Mutations at the interface of a nanobody and a Bacteroidota protein

The target is a carboxypeptidase-like regulatory domain-containing protein from Bacteroidota, and the sequence used may represent just one domain. Its binding site is made mostly of loops, with some strand residues. The binder is a 115-residue nanobody, numbered sequentially along the chain rather than by an antibody scheme. All structures and outcomes here are computed predictions, with no binding measurements behind them.

Target sequence: MQTKRLTCFQLGLLTLALSFSSNLKADPGLTSTTQKPETTHAVASTDLKGVVSDETTSEPLAGVAMQYNGKTYYSDLEGKFSLPVGKSKSGNVNVTLISYQAQQLDLKTAPSGEWKITLKPH

Starting nanobody: EVQLVESGGGLVQAGESLRLSCAASGSSFTPILMGWYRQPPGKQREGVAAIYLGGFIVYAESVKGRFAISKANAKNTVYLQMNSLRPEDTAVYYCKVRWGSTTYWGQGTQVTVSS

The predicted pose of the binder on its target:
Amino acid sequence: MQTKRLTCFQLGLLTLALSFSSNLKADPGLTSTTQKPETTHAVASTDLKGVVSDETTSEPLAGVAMQYNGKTYYSDLEGKFSLPVGKSKSGNVNVTLISYQAQQLDLKTAPSGEWKITLKPH
Amino acid sequence: EVQLVESGGGLVQAGESLRLSCAASGSSFTPILMGWYRQPPGKQREGVAAIYLGGFIVYAESVKGRFAISKANAKNTVYLQMNSLRPEDTAVYYCKVRWGSTTYWGQGTQVTVSS
């Protein structure tokens, strides 16, 4: 069981997994942070997932910029994306890629399942 | 007409490095994507890395931190530096270039990583 994953993958998720078996016997004072209030299950934002493709060829489009809430997210090499939209699914996302017409999409219109977005070439 | 030629593949041992290059034939074009895809034995082609016109770079999770993509605009060439190679990196590697909405593929170069 001792596989360490040093991994490039992020961050606090690893910490989250470890907290299942963690134990405070050693130095409880060092954890005087009330991180719990912020990191509780309220962080369970609903990710909105989908794929972006070329409207004409259906080719999956990698590197499509999706600007939402002041942050930019990108589609992967298979055109897939994931947006941390939260439970309310509110706001707009601007979808852009060079040589393609930009779109602004209202998250309230997103389907309940996988969001299939197409971009039209200029 | 755009033609793509990959080079730099070969047989190496796990932990070693290789550098692939892909030279585009043509005097001047500015593709919106230059990248690398690979097809492992018996599997579908999968994305490895791509660099976009504005310099934005994308990597597959399995290669982040080990592979680095770059390009030399003056040479119409894209490179893939592959460090810390593993047997699962064994595949035919293809250069991909997209100009406008047209995609061009190279003929592929074999990379074999033995343990």
């Amino acid at each position: 069981m001792q596989t360490k994953r040093l991994t490039c993958f992020q961050l606090g998720l690893l910490t989250l997994a470890l907290s299942f078996s963690s134990n405070l016997k050693a130095d409880p004072g060092l954890t005087s942070t009330t991180q719990k209030p912020e990191t509780t299950h309220a962080v369970a934002s609903t990710d909105l997932k989908g794929v972006v493709s070329d409207e004409t060829t259906s080719e999956p489009l990698a590197g499509v910029a999706m600007q939402y809430n002041g942050k930019t997210y990108y589609s992967d090499l298979e055109g897939k994306f994931s947006l941390p939209v939260g439970k309310s699914k509110s706001g707009n996302v601007n979808v852009t890629l060079i040589s393609y017409q930009a779109q602004q999409l209202d998250l309230k219109t997103a389907p309940s399942g996988e969001w299939k977005i197409t971009l039209k070439p200029h | 007409e755009v033609q793509l030629v990959e080079s730099g593949g070969g047989l190496v041992q796990a932990g070693e490095s290789l550098r692939l290059s892909c030279a585009a034939s043509g005097s001047s074009f500015t593709p919106i994507l230059m990248g690398w895809y690979r097809q492992p034995p018996g599997k579908q082609r999968e994305g490895v890395a791509a660099i976009y016109l504005g310099g934005f770079i994308v990597y597959a999770e399995s290669v982040k931190g080990r592979f680095a993509i770059s390009k030399a605009n003056a040479k119409n060439t894209v490179y893939l530096q592959m460090n810390s190679l593993r047997p699962e990196d064994t595949a035919v590697y293809y250069c991909k270039v997209r100009w406008g909405s047209t995609t061009y593929w190279g003929q592929g170069t074999q990379v074999t990583v033995s343990s």

In the starting model, the binder's CDR2 lies against target Ala62, Gly63, Tyr74, Leu77, Leu97 and Ile98, and CDR1 meets target Ser99. Framework Tyr37 and Gly47 form hydrogen bonds with the target's Leu77 backbone and Glu78, respectively. In CDR3, Lys96 and Arg98 make salt bridges to target Glu59, Thr103 hydrogen-bonds to it, and Ser101 rests against target Pro121. Each round mutates the parent, the best design so far, and is compared with it.

Round 1 introduces Tyr59Phe/Thr103Asn, and the modelled interface deteriorates. In the parent, CDR2 Tyr59 only grazes target Leu77, while Thr103 both contacts and hydrogen-bonds to target Glu59. The variant cannot be placed reliably on the target, so contacts cannot show which mutation is responsible.

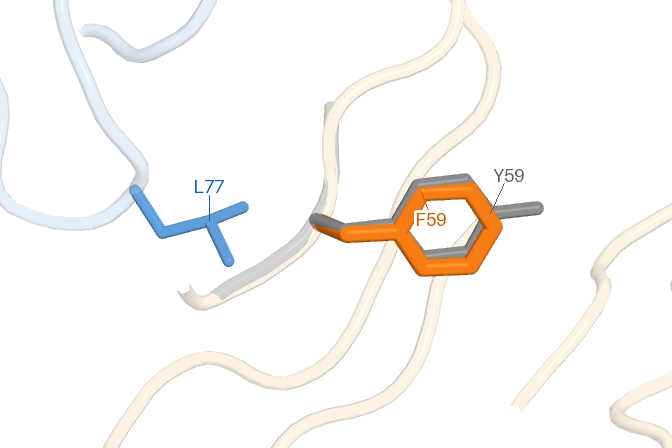
Tyr59Phe near target Leu77, overlaid on the parent's pose, with the old side chain gray, the new one orange and target residues blue. These views use one predicted model apiece and draw its polar contacts as dashes; a bond that most other predictions lack is treated as absent in the text.

In round 2, Tyr52Phe is predicted to be strongly advantageous. CDR2 Tyr52 hydrogen-bonds to the backbone of target Ala62 and Gly63 and also contacts target Leu97. Phenylalanine keeps only the packing against Ala62 and Gly63, but the binder repositions and its Tyr37 gains packing with target Leu77. The hydroxyl may have cost more to bury than its bonds repaid, or held the binder in a poorer orientation. This variant becomes the parent.

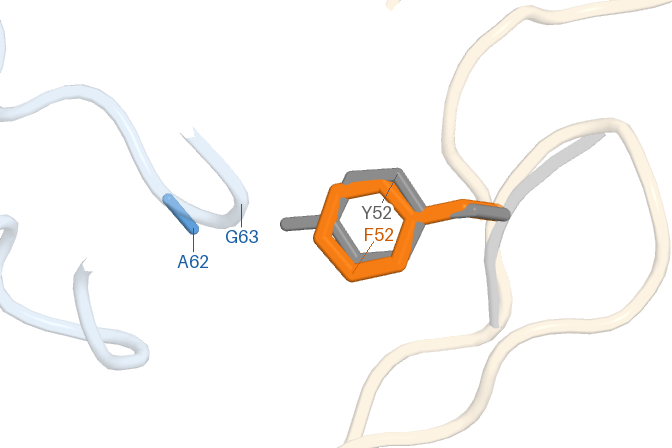
Tyr52Phe beside target Ala62 and Gly63.

With Ala50Phe/Tyr59Phe in round 3, the modelled interface deteriorates sharply. Both CDR2 residues lie at the edge of target Leu77 in the parent, and the variant yields no dependable complex. A ring may not fit in place of the small Ala50, although Tyr59Phe is common to both unplaceable variants.

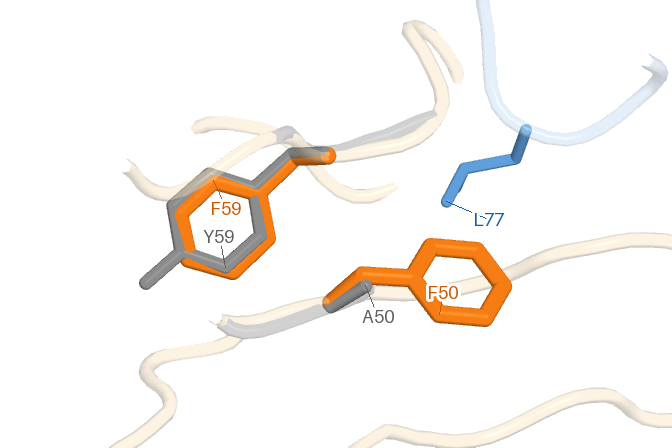
Ala50Phe/Tyr59Phe near target Leu77, overlaid on the parent's pose.

Round 4, Phe52Tyr/Gly100Arg, is predicted to be severely damaging. The binder moves, and the restored tyrosine keeps its contact with target Ala62 and Gly63 while bonding to the backbone of target Ser75. In CDR3, Arg100 only skims target Ser99 and Tyr100, adding little to glycine's faint contact with Ser99. The result agrees with a preference for no hydroxyl at position 52, though the arginine may contribute.

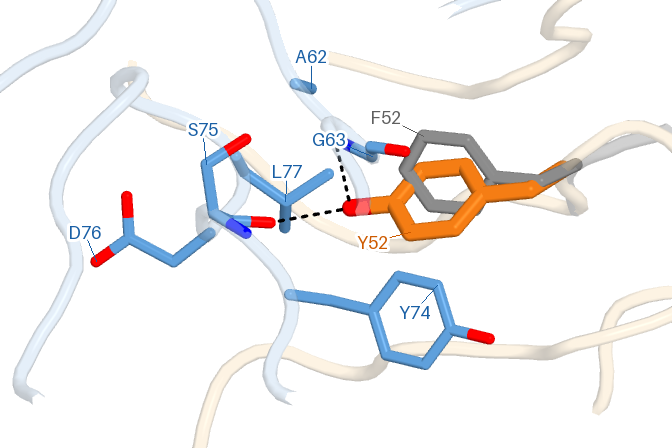
Phe52Tyr with target Ala62, Gly63 and Tyr74 to Leu77.

Phe56Lys/Thr103Asn follows in round 5, and the modelled interface deteriorates markedly. CDR2 Phe56 lies against target Tyr74, which lysine hardly reaches, and binder Tyr37 loses its packing with target Leu77 as the complex rearranges. Asn103 retains threonine's contact and hydrogen bond with target Glu59, so lost hydrophobic packing is the likelier cause.

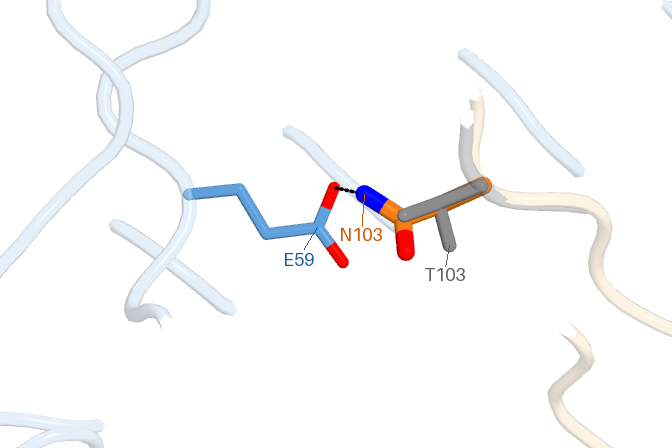
Thr103Asn beside target Glu59.

In round 6, Gly100Asp/Ser101Thr is predicted to be tolerated. In a somewhat altered pose, Asp100 hydrogen-bonds to target Ser99, and Thr101 adds Ser99 to serine's contacts with target Tyr100 and Pro121. These CDR3 additions bring no net gain, perhaps because exposed polar groups are equally well satisfied by water. The parent is retained.

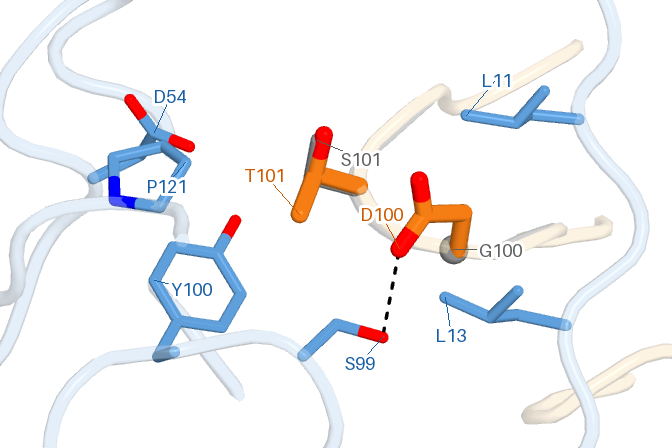
Gly100Asp/Ser101Thr with target residues including Ser99, Tyr100 and Pro121.

The modelled interface improves in round 7 with Ile32Val/Tyr59Glu. In CDR1, valine contacts target Ile98 as isoleucine does in the parent, and binder Glu59 stays as peripheral to target Leu77 as the tyrosine. The binder settles differently, bringing its Val58 against target Asp76. The benefit may be indirect and cannot be assigned to either mutation, and both are carried forward.

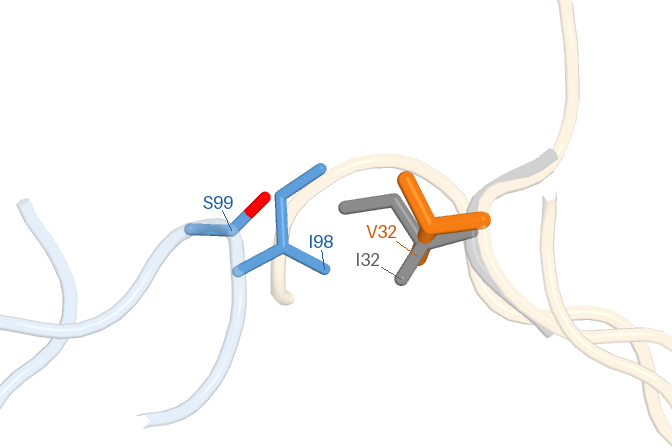
Ile32Val beside target Ile98 and Ser99.

Round 8 tests Phe56Asn/Thr103Leu, which is predicted to be damaging. Asn56 leaves target Tyr74 and merely brushes target Lys4. Leu103 still contacts target Glu59, but its side chain cannot hydrogen-bond. Binder Val58 also loses target Asp76 in the new pose. Each position receives chemistry that seems ill matched to its partner, and either could account for the decline.

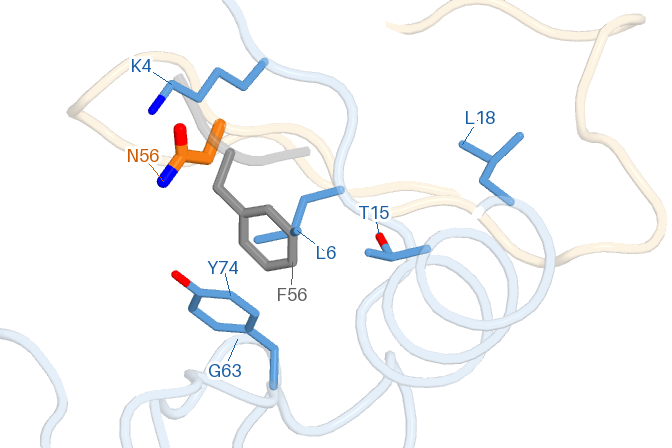
Phe56Asn with target residues including Lys4, Gly63 and Tyr74.

Arg98Ser, alone in round 9, makes the modelled interface deteriorate substantially. In this parent, Arg98 no longer shows its initial salt bridge and only lightly touches target Leu97, Ile98 and Tyr100. Serine makes no lasting contact, and the binder is displaced. Such faint contacts do not explain so large a loss; arginine may support the CDR3 conformation or supply useful charge near target Glu59.

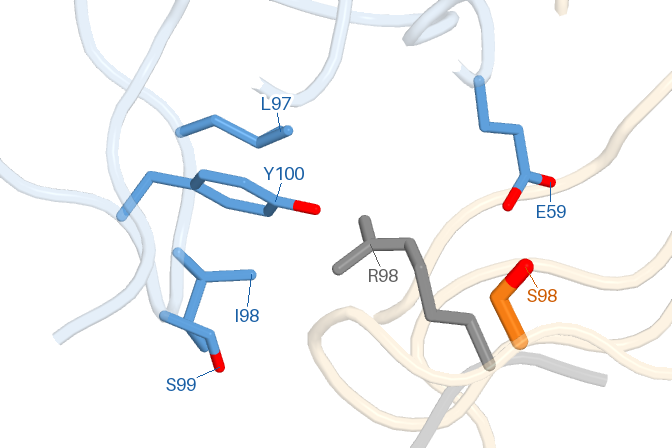
Arg98Ser with target Glu59 and Leu97 to Tyr100.

In round 10, Phe56Leu/Val58Leu is predicted to be advantageous. Leu56 maintains the contact with target Tyr74, while the longer Leu58 reaches target Ala62 in addition to Asp76 and Leu77. The binder adjusts and its Val32 loses target Ile98, but fuller nonpolar packing by CDR2 plausibly outweighs this. Both leucines enter the parent.

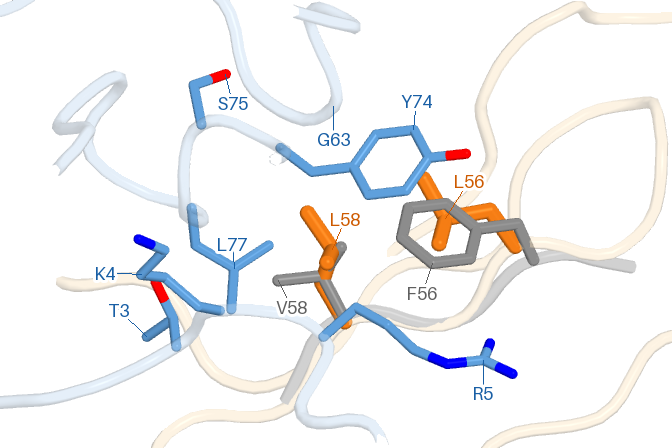
Phe56Leu/Val58Leu with target residues including Tyr74, Ser75 and Leu77.

Leu56Phe/Gly100Ser leaves the modelled interface about level in round 11, and the parent stands. Phenylalanine meets target Tyr74 as leucine does, Ser100 remains marginal to target Ser99, and a change in pose returns binder Val32 to target Ile98. Position 56 appears to accept either hydrophobic residue, which suggests that Leu58 supplied the preceding gain.

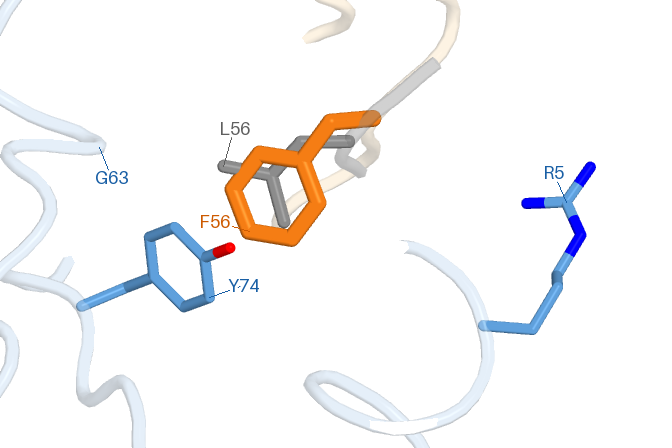
Leu56Phe with target Arg5, Gly63 and Tyr74.

Round 12 makes the single mutation Thr103Ser, predicted to be tolerated. Despite some movement of the binder, serine preserves the hydrogen bond to target Glu59 while giving up threonine's packing against it. The methyl group thus seems dispensable, but its removal offers no advantage and is not kept.

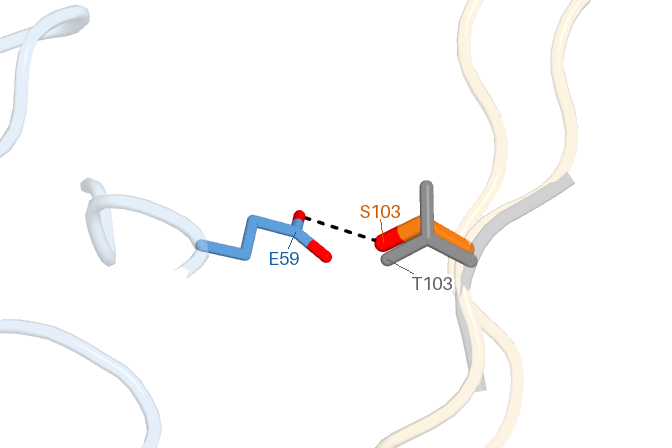
Thr103Ser beside target Glu59.

Phe52Val/Ser101Ala, in round 13, is also predicted to be tolerated, without replacing the parent. Valine loses target Ala62 and scarcely reaches Gly63, whereas Ala101 keeps serine's contacts with target Tyr100 and Pro121. As the binder reorients, its Val32 and Leu53 engage target Ile98 and its Leu58 releases target Asp76. The new packing may compensate for the missing ring.

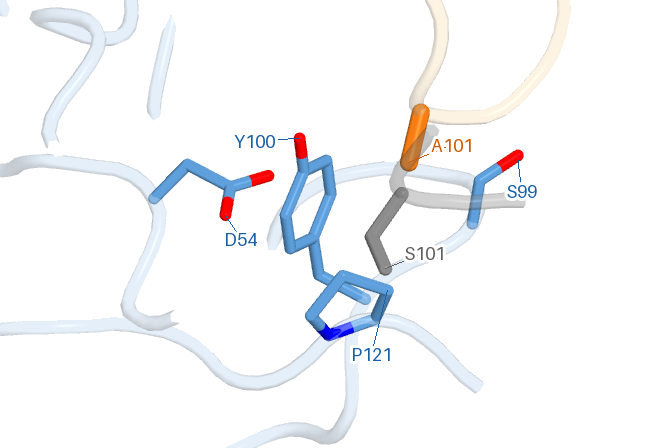
Ser101Ala with target Asp54, Ser99, Tyr100 and Pro121.

In round 14, Ala50Tyr/Phe52Ser causes the modelled interface to deteriorate greatly. Tyr50 contacts target Ala62 and Leu77 and bonds to the Ala62 backbone, far exceeding alanine's reach, and binder Arg98 bonds to the backbone of target Ile98. Ser52, however, makes no persistent contact. The added bonds apparently fail to offset the loss of Phe52, crowding at position 50, or both.

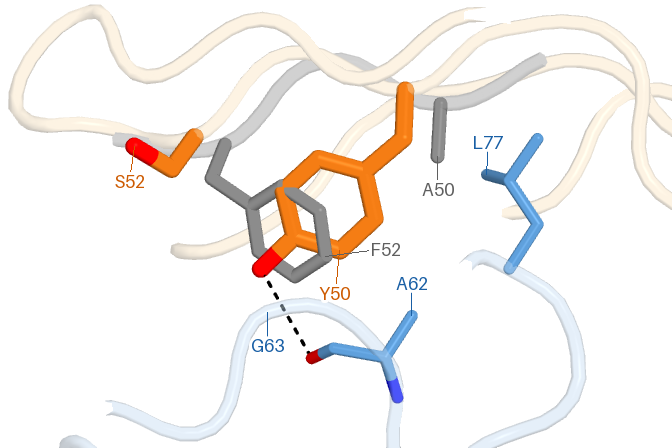
Ala50Tyr/Phe52Ser with target Ala62, Gly63 and Leu77.

Round 15 brings Ile57Trp/Glu59Met, with little change in the modelled interface. CDR2 Ile57 is only just in contact with target Arg5, while tryptophan lies against target Lys36 and Pro37, outside the main site. Met59, like glutamate, grazes target Leu77. The binder's Leu58 loses target Ala62 in the altered pose, possibly cancelling any gain, and the parent is kept.

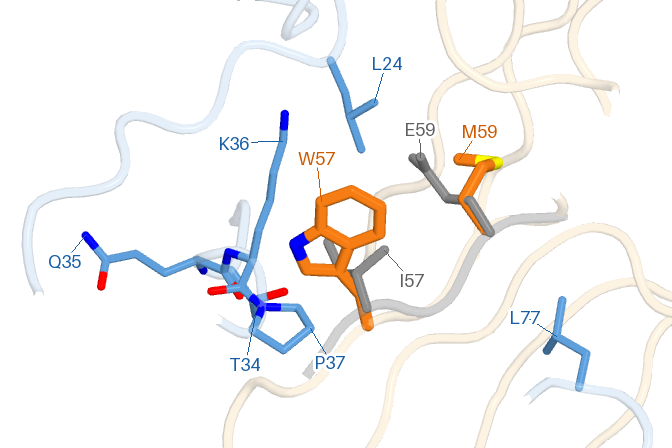
Ile57Trp/Glu59Met with target residues including Lys36, Pro37 and Leu77.

Ala50His/Phe52Ile is predicted to be highly damaging in round 16. His50 presses more closely against target Leu77 than alanine, Ile52 keeps target Gly63 but loses Ala62, and binder Val32 regains target Ile98. Because valine at 52 was tolerated in round 13, bulk at 50 is the stronger suspect, although it is never tested alone.

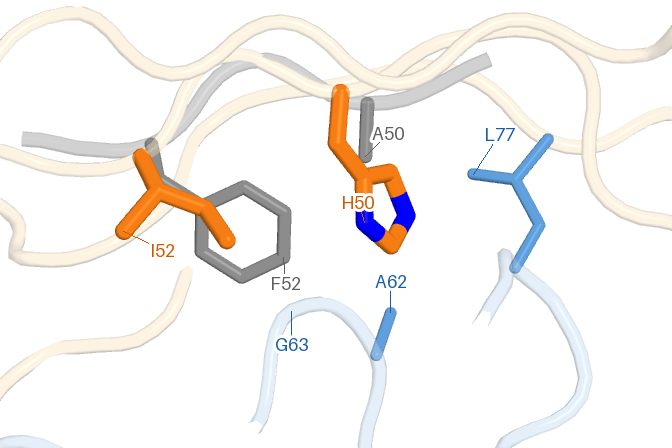
Ala50His/Phe52Ile with target Ala62, Gly63 and Leu77.

With Leu56Arg/Arg98Leu in round 17, the modelled interface deteriorates. Arg56 still lies against target Tyr74, but Leu98 retains none of arginine's light contacts. The rearranged binder recovers the contact between its Val32 and target Ile98, yet loses the hydrogen bond from Thr103 to target Glu59. This is consistent with a need for Arg98, though the new charge at 56 may also count.

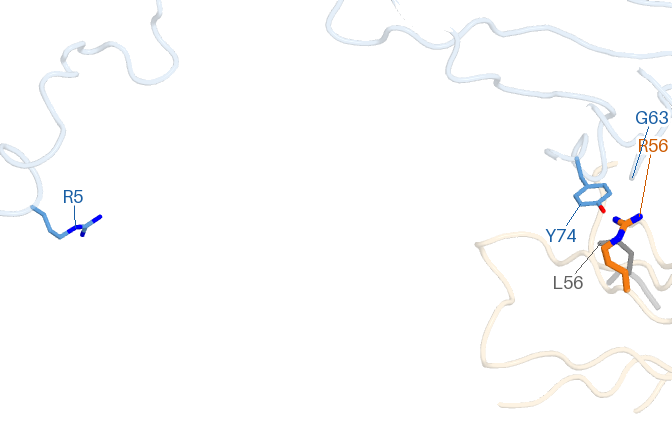
Leu56Arg with target Arg5, Gly63 and Tyr74.

The best design overall is the round 10 variant, carrying Ile32Val/Tyr52Phe/Phe56Leu/Val58Leu/Tyr59Glu. Its modelled interface is greatly improved over the start and is predicted with confidence.

Final nanobody: EVQLVESGGGLVQAGESLRLSCAASGSSFTPVLMGWYRQPPGKQREGVAAIFLGGLILEAESVKGRFAISKANAKNTVYLQMNSLRPEDTAVYYCKVRWGSTTYWGQGTQVTVSS

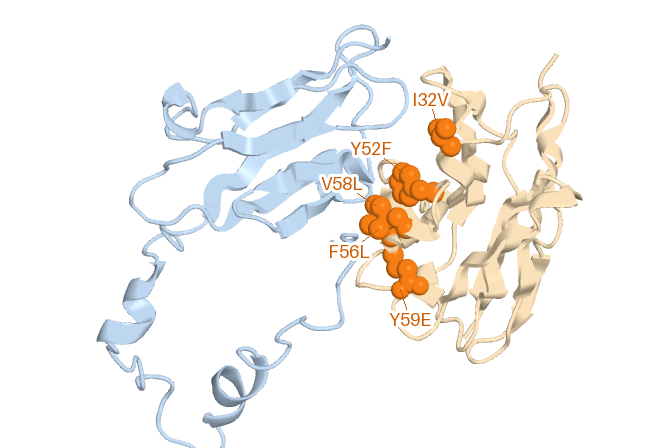
The final complex, with the target pale blue, the binder pale orange and side chains that differ from the start as orange spheres.

For this target, the predictions favor a nonpolar CDR2 face: phenylalanine at 52 against target Ala62 and Gly63, leucine or phenylalanine at 56 against target Tyr74, and leucine at 58 spanning target Ala62, Asp76 and Leu77. Framework Tyr37 and Gly47 hold target Leu77 and Glu78 throughout the comparison of starting and final designs. In CDR3, the models favor keeping Arg98, with Lys96 and a small hydroxyl-bearing residue at 103 facing target Glu59, and a small residue at 101 against target Tyr100 and Pro121. They argue against tyrosine at 52 and against replacing Arg98. On evidence from paired mutations only, they also disfavor bulky residues at 50, polar or charged residues at 56, phenylalanine at 59 and asparagine or leucine at 103. Extra hydrogen bonds or peripheral contacts do not by themselves predict a better interface.